# Reshaping a minibinder against a galactitol-specific EIIA protein

The target was the PTS system galactitol-specific EIIA component, Gat family, from Pasteurellaceae.

Target sequence: MVSEILIKTGISFENYSEALNHIADELIAKGFVKESYRDAVFAREANFPTGIQLEEHSVAIPHCEAEHSIKPAIYFIRPDKTLVVNRADDDGTVDAEILMALVVTNPQQQLRLLRTLFGKLQDNSFVTQLLSIQESDLSEFLKQHFEI

Starting minibinder: GRKKRRLKKAIDKLEKKVKKGEEFTKEDLKEVGKAYMDVHGIKLSGKRAVIYAKFMPGTFKNKEELIKYLYSQLN

Predicted complex (target, then binder):
């Protein structure tokens, strides 16, 4: 099953909770996730934070259990200002410059997607491109790199 | 093989904790995640391997489903 790619740039959030609510609103409205996704993604983030410090940048990859998904998607968001997100690998926070909400329909798909994502994120030039490519080109760029 | 034996030992530790009602530690998740990645030939840096391992347990509905999946990877 091929994941859909959703893109949003130029959006501002006061905090990460507002961003997660926006993500839930969009994914529910477009039929990618069930109503239960909202509470699940907040609970998942609280228990297993997704903020990742990379070489020169930081990202967050909000996700939750596949049972809350209807069809697969990646919602890529490049907000106008960074968002404080708890770190996945340590106590503390990062200033996330990119949010990549992952919607998968089964656990093995999630594991494969995370493997691909972490492989790509190790490349700082890839991350720099995600931060600089204009919105109209992001969908094709992501499709080429994630083969979704 | 050696990689599957290491994975099995790590899973056995998690299962014992589930039976006792204990929570998984960061080290438990690191150990099982690294063993899982080795079985599947996944090559990630040390810090990213720990992050990947932390995400893997939360993929499943509950601890029992995670353990069931992990044991299935030994076949």
């Amino acid at each position: 099953m091929v994941s859909e790619i959703l893109i949003k740039t130029g959006i501002s959030f006061e905090n990460y909770s507002e961003a997660l609510n926006h993500i839930a609103d969009e994914l529910i409205a477009k039929g990618f996730v069930k109503e239960s996704y909202r509470d699940a993604v907040f609970a998942r983030e609280a228990n297993f934070p997704t903020g990742i410090q990379l070489e020169e940048h930081s990202v967050a990859i909000p996700h939750c259990e596949a049972e809350h998904s209807i069809k697969p998607a990646i919602y890529f968001i490049r907000p106008d200002k960074t968002l404080v997100v708890n770190r996945a690998d340590d106590d503390g926070t990062v200033d996330a410059e990119i949010l990549m909400a992952l919607v998968v329909t089964n656990p093995q798909q999630q594991l494969r997607l995370l493997r691909t994502l972490f492989g790509k994120l190790q490349d700082n030039s890839f991350v720099t491109q995600l931060l600089s490519i204009q919105e109209s080109d992001l969908s094709e760029f992501l499709k080429q790199h994630f083969e979704i | 093989g050696r990689k599957k034996r290491r994975l099995k030992k790590a899973i056995d530790k998690l299962e014992k904790k589930v039976k006792k009602g204990e929570e998984f530690t960061k080290e438990d998740l690191k150990e099982v995640g690294k063993a899982y990645m080795d079985v599947h030939g996944i090559k990630l840096s040390g810090k990213r391997a720990v992050i990947y391992a932390k995400f893997m347990p939360g993929t499943f509905k509950n601890k029992e489903e995670l353990i069931k999946y992990l044991y299935s990877q030994l076949n």

All structures here were modeled, and every statement about binding is a prediction drawn from them, not a measurement.

## 1. Lys54 to Val and Phe60 to Tyr

We begin with two substitutions in the binder, Lys54 to Val and Phe60 to Tyr. Lys54, on the third helix, lay against the target's Ala88 and hydrogen-bonded to its backbone. Phe60, in the following loop, touched the target's Pro107.

Predicted affinity was about the same as for the template, meaning the best design so far, which here was the starting one. The variant could not be placed reliably on the target, so its contacts were unknown, and neither substitution was kept.

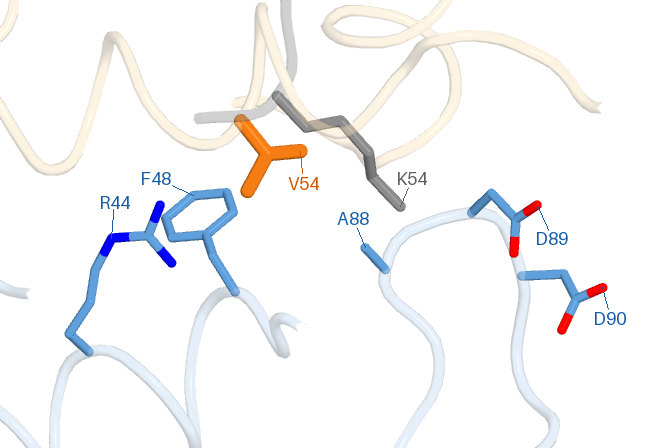
Lys54 to Val near the target's Ala88, Asp89 and Asp90, with the old side chain gray, the new one orange and target residues blue. Dashes in these pictures mark polar contacts in a single prediction; the text goes by what most predictions agree on, which may be fewer bonds.

## 2. Lys54 to Arg

Now take the binder's Lys54 to Arg alone. This preserved the positive charge on the side chain that had reached the backbone of the target's Ala88.

The substitution was computed to be neutral, and the template stayed. Arginine can donate hydrogen bonds much as lysine does, but the modeled pose was too uncertain to show whether it did.

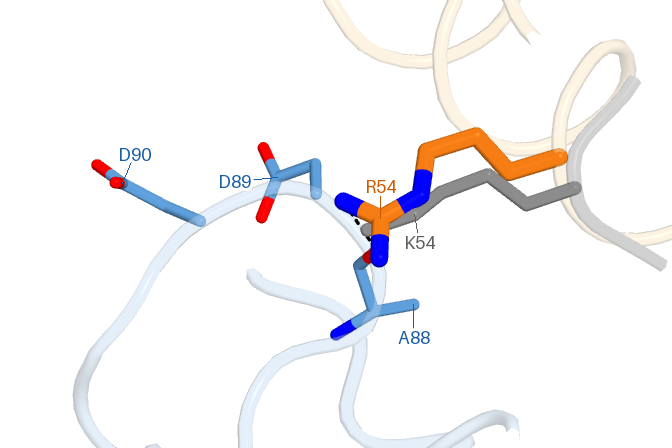
Lys54 to Arg beside the target's Ala88, Asp89 and Asp90.

## 3. Lys54 to Trp

With Lys54 to Trp, the binder's flexible, charged contact with the target's Ala88 gave way to a bulky aromatic side chain.

Again predicted affinity hardly moved, no dependable pose emerged, and lysine remained. Since valine, arginine and tryptophan differ so much, we can tentatively infer that little depended on this side chain.

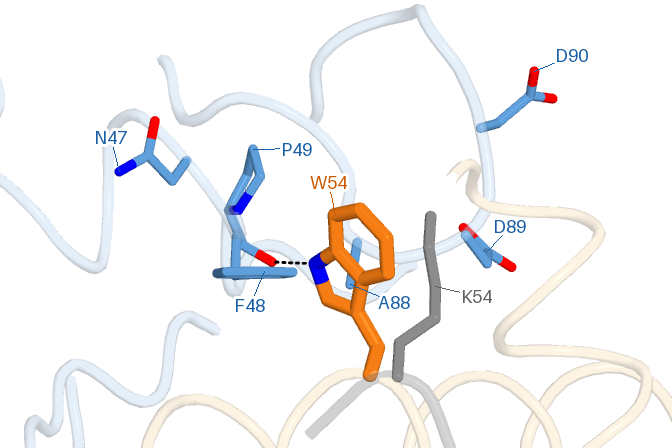
Lys54 to Trp, shown with the target's Phe48, Pro49, Ala88 and Asp89.

## 4. Tyr69 to Arg

On the binder's fourth helix, Tyr69 rested against the target's Gln108 and Leu111. This variant changed Tyr69 to Arg.

The substitution was predicted to destabilize the complex and was dropped. Its pose was uncertain, but a charged, flexible side chain was plausibly a poorer cover for the nonpolar Leu111 than an aromatic ring.

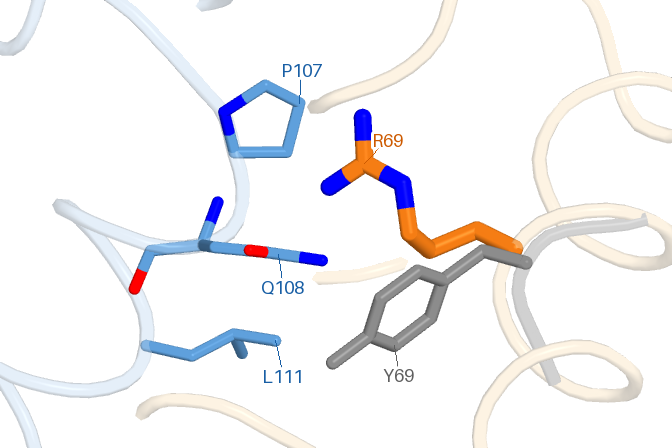
Tyr69 to Arg, with the variant laid onto the earlier design's pose near the target's Pro107, Gln108 and Leu111.

## 5. Leu44 to Tyr

The binder's Leu44, in the loop before the third helix, touched the target's Phe118. Here the substitution was Leu44 to Tyr.

Predicted affinity was lower, so leucine stayed. You might expect two aromatic rings to pair well, but tyrosine is larger and more rigid, and may not have fitted. Without a trustworthy pose, that remained a guess.

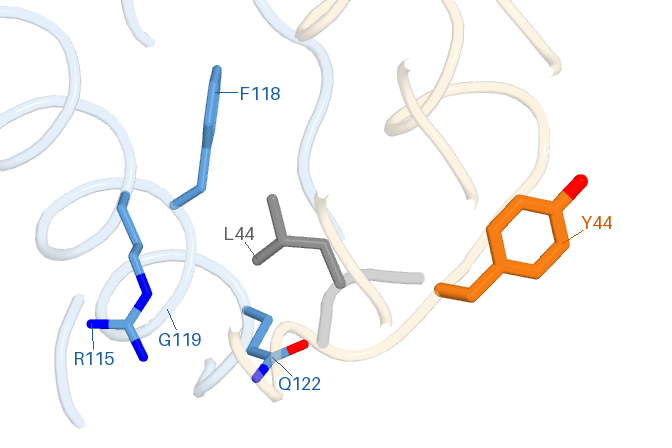
Leu44 to Tyr among the target's Arg115, Phe118, Gly119 and Gln122.

## 6. Gly58 to Asn

Near the end of the binder's third helix, Gly58 used its backbone to hydrogen-bond with the target's Arg44. Gly58 to Asn gave this position a small polar side chain.

This was computed to be favorable, and the variant became the template. Asn58 retained the backbone bond and also lay against the target's Phe48. Farther away, the binder's Tyr36 and Met37 came into contact with the target's Arg115, Tyr36 with a hydrogen bond, while the binder's Ile51 lost touch with the target's Ala88. The benefit may therefore have come from both the added surface and a small resettling of the binder.

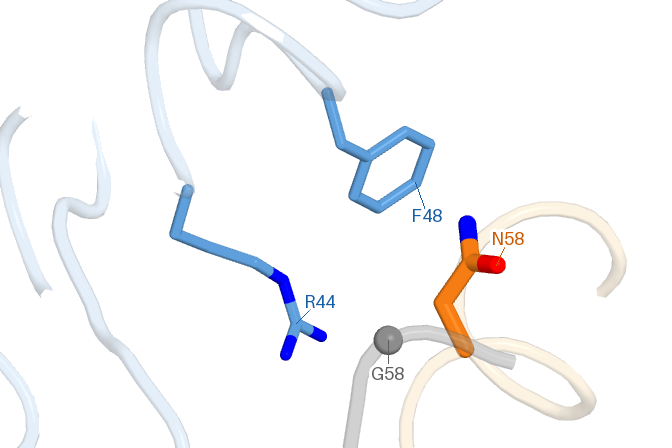
Gly58 to Asn next to the target's Arg44 and Phe48.

## 7. Tyr52 to Phe

Consider the binder's Tyr52, on the third helix. It sat among the target's Leu111, Leu114, Arg115 and Phe118 and hydrogen-bonded to the backbone of Leu111. Tyr52 to Phe removed only its hydroxyl group.

Predicted affinity was much higher, and Phe52 was carried forward. The ring still met Leu111, Leu114 and Phe118, although the hydrogen bond and the Arg115 contact were gone. Why would losing a bond help? A buried hydroxyl has to shed its water, and in this largely nonpolar site the bond probably did not repay that cost.

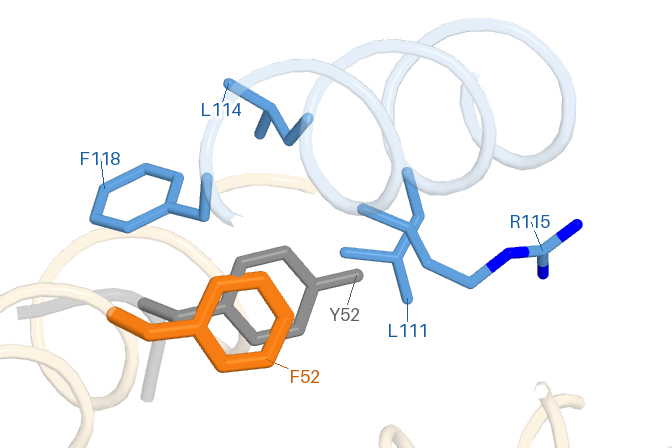
Tyr52 to Phe amid the target's Leu111, Leu114, Arg115 and Phe118.

## 8. Met37 to Asn

On the binder's second helix, Met37 leaned on the target's Arg115. Met37 to Asn made the side chain shorter and more polar.

The change was predicted to destabilize the complex severely, and the template stood. The variant had no reliable pose. Arginine has a hydrocarbon stem behind its charged tip, and methionine may have covered it in a way asparagine could not. Asparagine is also less suited to a helix.

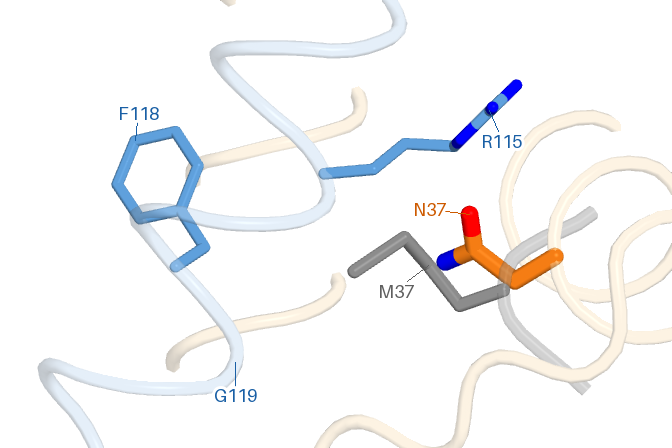
Met37 to Asn near the target's Arg115, Phe118 and Gly119.

## 9. Phe55 to Met

The binder's Phe55 reached from the third helix into a pocket lined by the target's Thr50, Ile52, Ile61, His63, Ala88, Leu114 and Phe118. Phe55 to Met exchanged its ring for a flexible nonpolar chain.

This was computed to be unfavorable and was not kept. Met55 held on to Thr50, Ile61, Leu114 and Phe118 but missed Ile52, His63 and Ala88. The binder's Lys54 regained its bond to the target's Ala88 backbone, while the binder's Thr59 lost its contact with the target's Pro107 and its hydrogen bond to Gln110. Methionine seemed to fill the pocket less fully, though the losses at Thr59 may also have mattered.

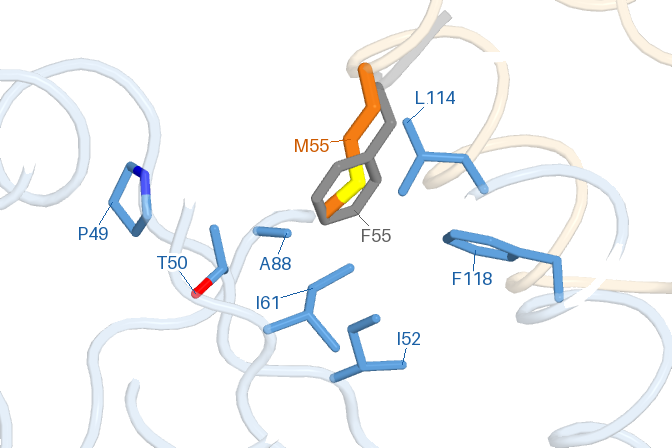
Phe55 to Met, surrounded by the target's Thr50, Ile52, Ile61, Ala88, Leu114 and Phe118.

## 10. Met56 to Asp

One position along, the binder's Met56 lay against the target's Leu111. Met56 to Asp put a short acidic side chain there.

Predicted affinity fell sharply, and methionine was retained. The variant's placement was doubtful, but a likely explanation is that a carboxylate beside leucine would lose water without finding a polar partner.

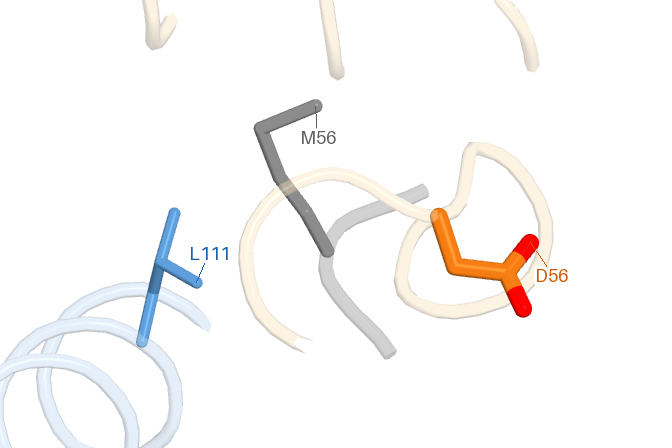
Met56 to Asp beside the target's Leu111, with the variant laid onto the earlier design's pose.

## 11. Tyr36 to Val

Back on the second helix, the binder's Tyr36 touched the target's Leu111 and Arg115 and hydrogen-bonded to the latter. The substitution was Tyr36 to Val.

It was computed to be strongly unfavorable, leaving the template in place. Val36 only grazed Arg115. Elsewhere in the binder, His40 lost its hydrogen bond to that arginine, Phe52 left the target's Leu111, and Phe55 left the target's Ile52. New contacts to the target, from Phe52 and Tyr69 to Arg115 and from Lys54 to Ala88, evidently did not compensate. Valine is short and branches close to the backbone, so it may have suited this helix poorly and unsettled the neighboring packing.

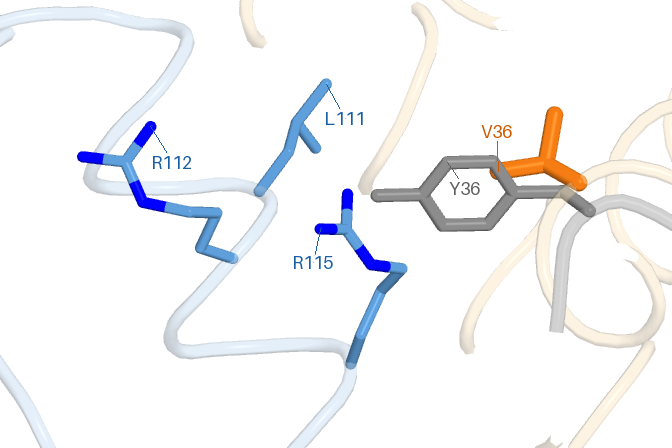
Tyr36 to Val facing the target's Leu111, Arg112 and Arg115.

## 12. Arg48 to Leu

Early in the binder's third helix, Arg48 touched the target's Leu54 and Gln122. Arg48 to Leu replaced it with a shorter, uncharged side chain.

The substitution was predicted to stabilize the complex, and it joined the template. Leu48 now rested on the target's Phe118, the ring already contacted by the binder's Phe52 and Phe55. It probably extended that hydrophobic cluster while removing a charge from its edge.

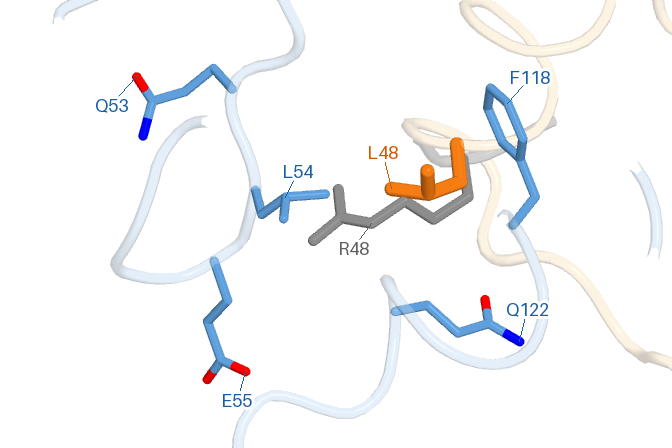
Arg48 to Leu near the target's Leu54, Phe118 and Gln122.

## 13. Asn62 to Ser

The binder's Asn62 sat in the loop after the third helix, with no lasting contact to the target. This variant changed Asn62 to Ser.

Predicted affinity was essentially unchanged, and the template was kept. Serine made no steady contact either, as you might expect when one small polar residue replaces another away from the interface.

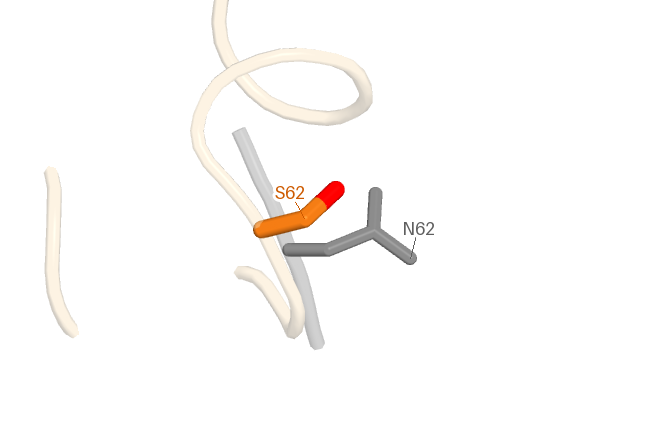
Asn62 to Ser, with no target residue close enough to be drawn.

## 14. Gly1 to Ser and Phe55 to Met

Here the binder carried Gly1 to Ser together with Phe55 to Met. Gly1 had no stable contact with the target, while Phe55 now met the target's Thr50, Ile52, Ile61, His63, Ala88 and Phe118.

The pair was computed to be roughly neutral and was not adopted. Ser1 stayed clear of the target. Met55 touched Thr50, Ile61, Leu114 and Phe118 as before, and the binder's Lys54 again bonded to the target's Ala88 backbone. This time, however, the binder's Thr59 lost nothing, which might explain the milder result. Because the template now held Leu48 and the variant also held Ser1, the cause could not be isolated.

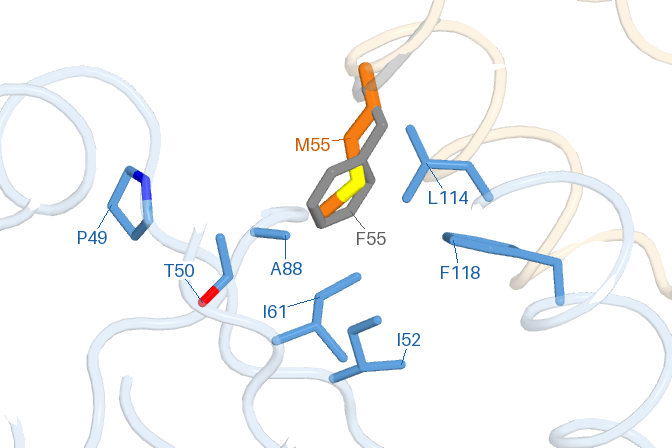
Phe55 to Met within reach of the target's Thr50, Ile52, Ile61, Ala88, Leu114 and Phe118.

## 15. Lys43 to Asp and Pro57 to Val

The next pair was Lys43 to Asp and Pro57 to Val. The binder's Lys43, in a loop, hydrogen-bonded through its backbone to the target's Gln122. Pro57, in the third helix, had no steady contact with the target.

Together they raised predicted affinity, and both entered the template. Asp43 kept the backbone bond, and Val57 made no lasting contact. The binder's Phe52 gained a contact with the target's Arg115, while its Tyr36 lost one with the target's Leu111. These shifts offered no clear explanation. Removing proline may have eased the helix, or the charge reversal may have helped a lysine-rich binder, but neither substitution was tested alone.

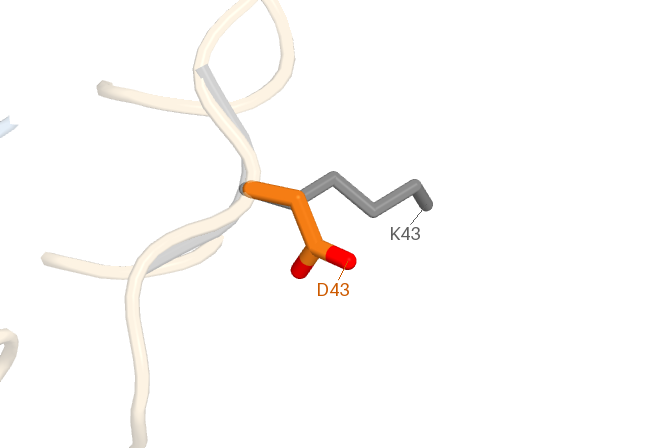
Lys43 to Asp, with no target residue near enough to appear.

## 16. Lys47 to Phe

On the third helix, the binder's Lys47 hydrogen-bonded to the backbone of the target's Gln53 and sat close to the target's Arg87, another positive charge. The substitution was Lys47 to Phe.

It was predicted neither to stabilize nor to destabilize the complex appreciably, so lysine stayed. Phe47 lay against the target's Asp89, and the binder's Phe55 traded the target's Ala88 for Leu114. Relief from charge repulsion may have been offset by the lost hydrogen bond.

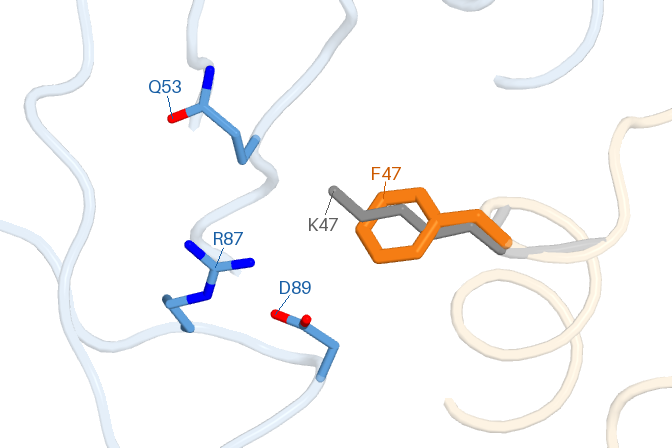
Lys47 to Phe beside the target's Gln53, Arg87 and Asp89.

## 17. Tyr36 to Leu

In this template, the binder's Tyr36 touched and hydrogen-bonded to the target's Arg115 but no longer reached Leu111. This variant changed Tyr36 to Leu.

Predicted affinity stayed about level, and tyrosine was retained. Leu36 had no steady target contact, while the binder's Phe55 picked up the target's Leu114. So the tyrosine's hydrogen bond appeared dispensable here. Leucine suits a helix better than valine does, which could explain their different outcomes, although the templates also differed.

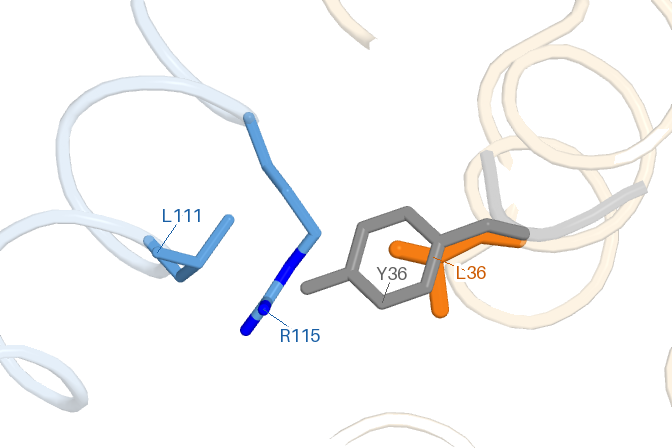
Tyr36 to Leu near the target's Leu111 and Arg115.

## 18. Asp43 to His

The binder's Asp43 engaged the target's Gln122 through a backbone hydrogen bond. Asp43 to His removed the negative charge from that loop position.

The effect was computed to be negligible, and the template stood. His43 made the same bond, as lysine and aspartate had, suggesting that the backbone mattered more here than the side chain.

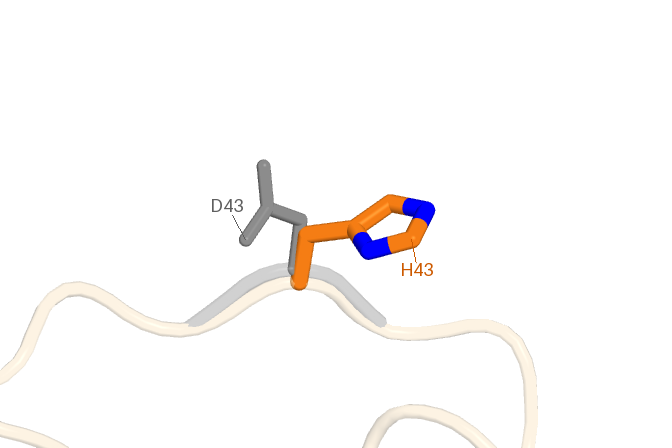
Asp43 to His, with no target residue lying close enough to be shown.

## What this target wanted from a binder

The best design overall was variant 15, which carried Lys43 to Asp, Arg48 to Leu, Tyr52 to Phe, Pro57 to Val and Gly58 to Asn. Its interface was modeled with confidence, and its predicted affinity was far higher than that of the starting design.

Final minibinder: GRKKRRLKKAIDKLEKKVKKGEEFTKEDLKEVGKAYMDVHGIDLSGKLAVIFAKFMVNTFKNKEELIKYLYSQLN

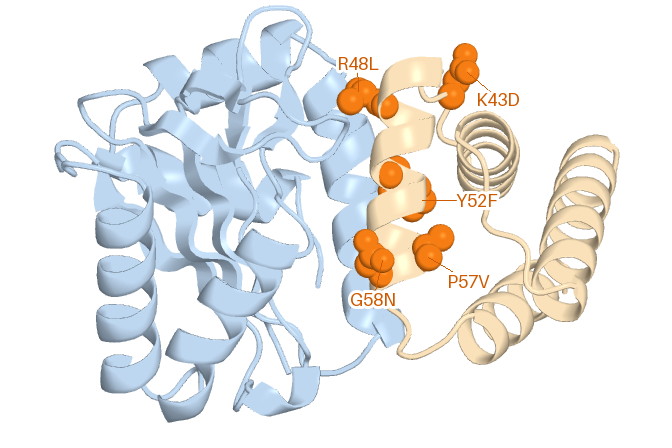
The final complex, with the target pale blue, the binder pale orange and the side chains that differ from the start as orange spheres.

Above all, the predictions favored a nonpolar face on the binder's third helix. Leu48, Ile51, Phe52 and Phe55 gathered around the target's Phe118, joined by Leu44 from the loop. Position 52 did much better as phenylalanine than as tyrosine, and position 48 did better as leucine than as arginine. At position 55, methionine never improved on phenylalanine. The target's Leu111 was covered by the binder's Met56, Thr59, Phe60 and Tyr69.

Around that core, the predictions favored methionine at binder position 37 against the target's Arg115, with tyrosine or leucine at position 36. Asn58 added contact with the target's Phe48 while keeping its backbone bond to Arg44. The binder's Thr59 hydrogen-bonded to the target's Gln110, and the backbones of its Asp43 and Ser45 to the target's Gln122. Binder positions 43, 47, 54 and 62 tolerated the alternatives tried, though the poses for position 54 were uncertain.

What the predictions disfavored in the binder was a charge facing the target's Leu111, as with Asp56 or Arg69, a short side chain such as Val36 or Asn37 beside the target's Arg115, and a bulky tyrosine at position 44.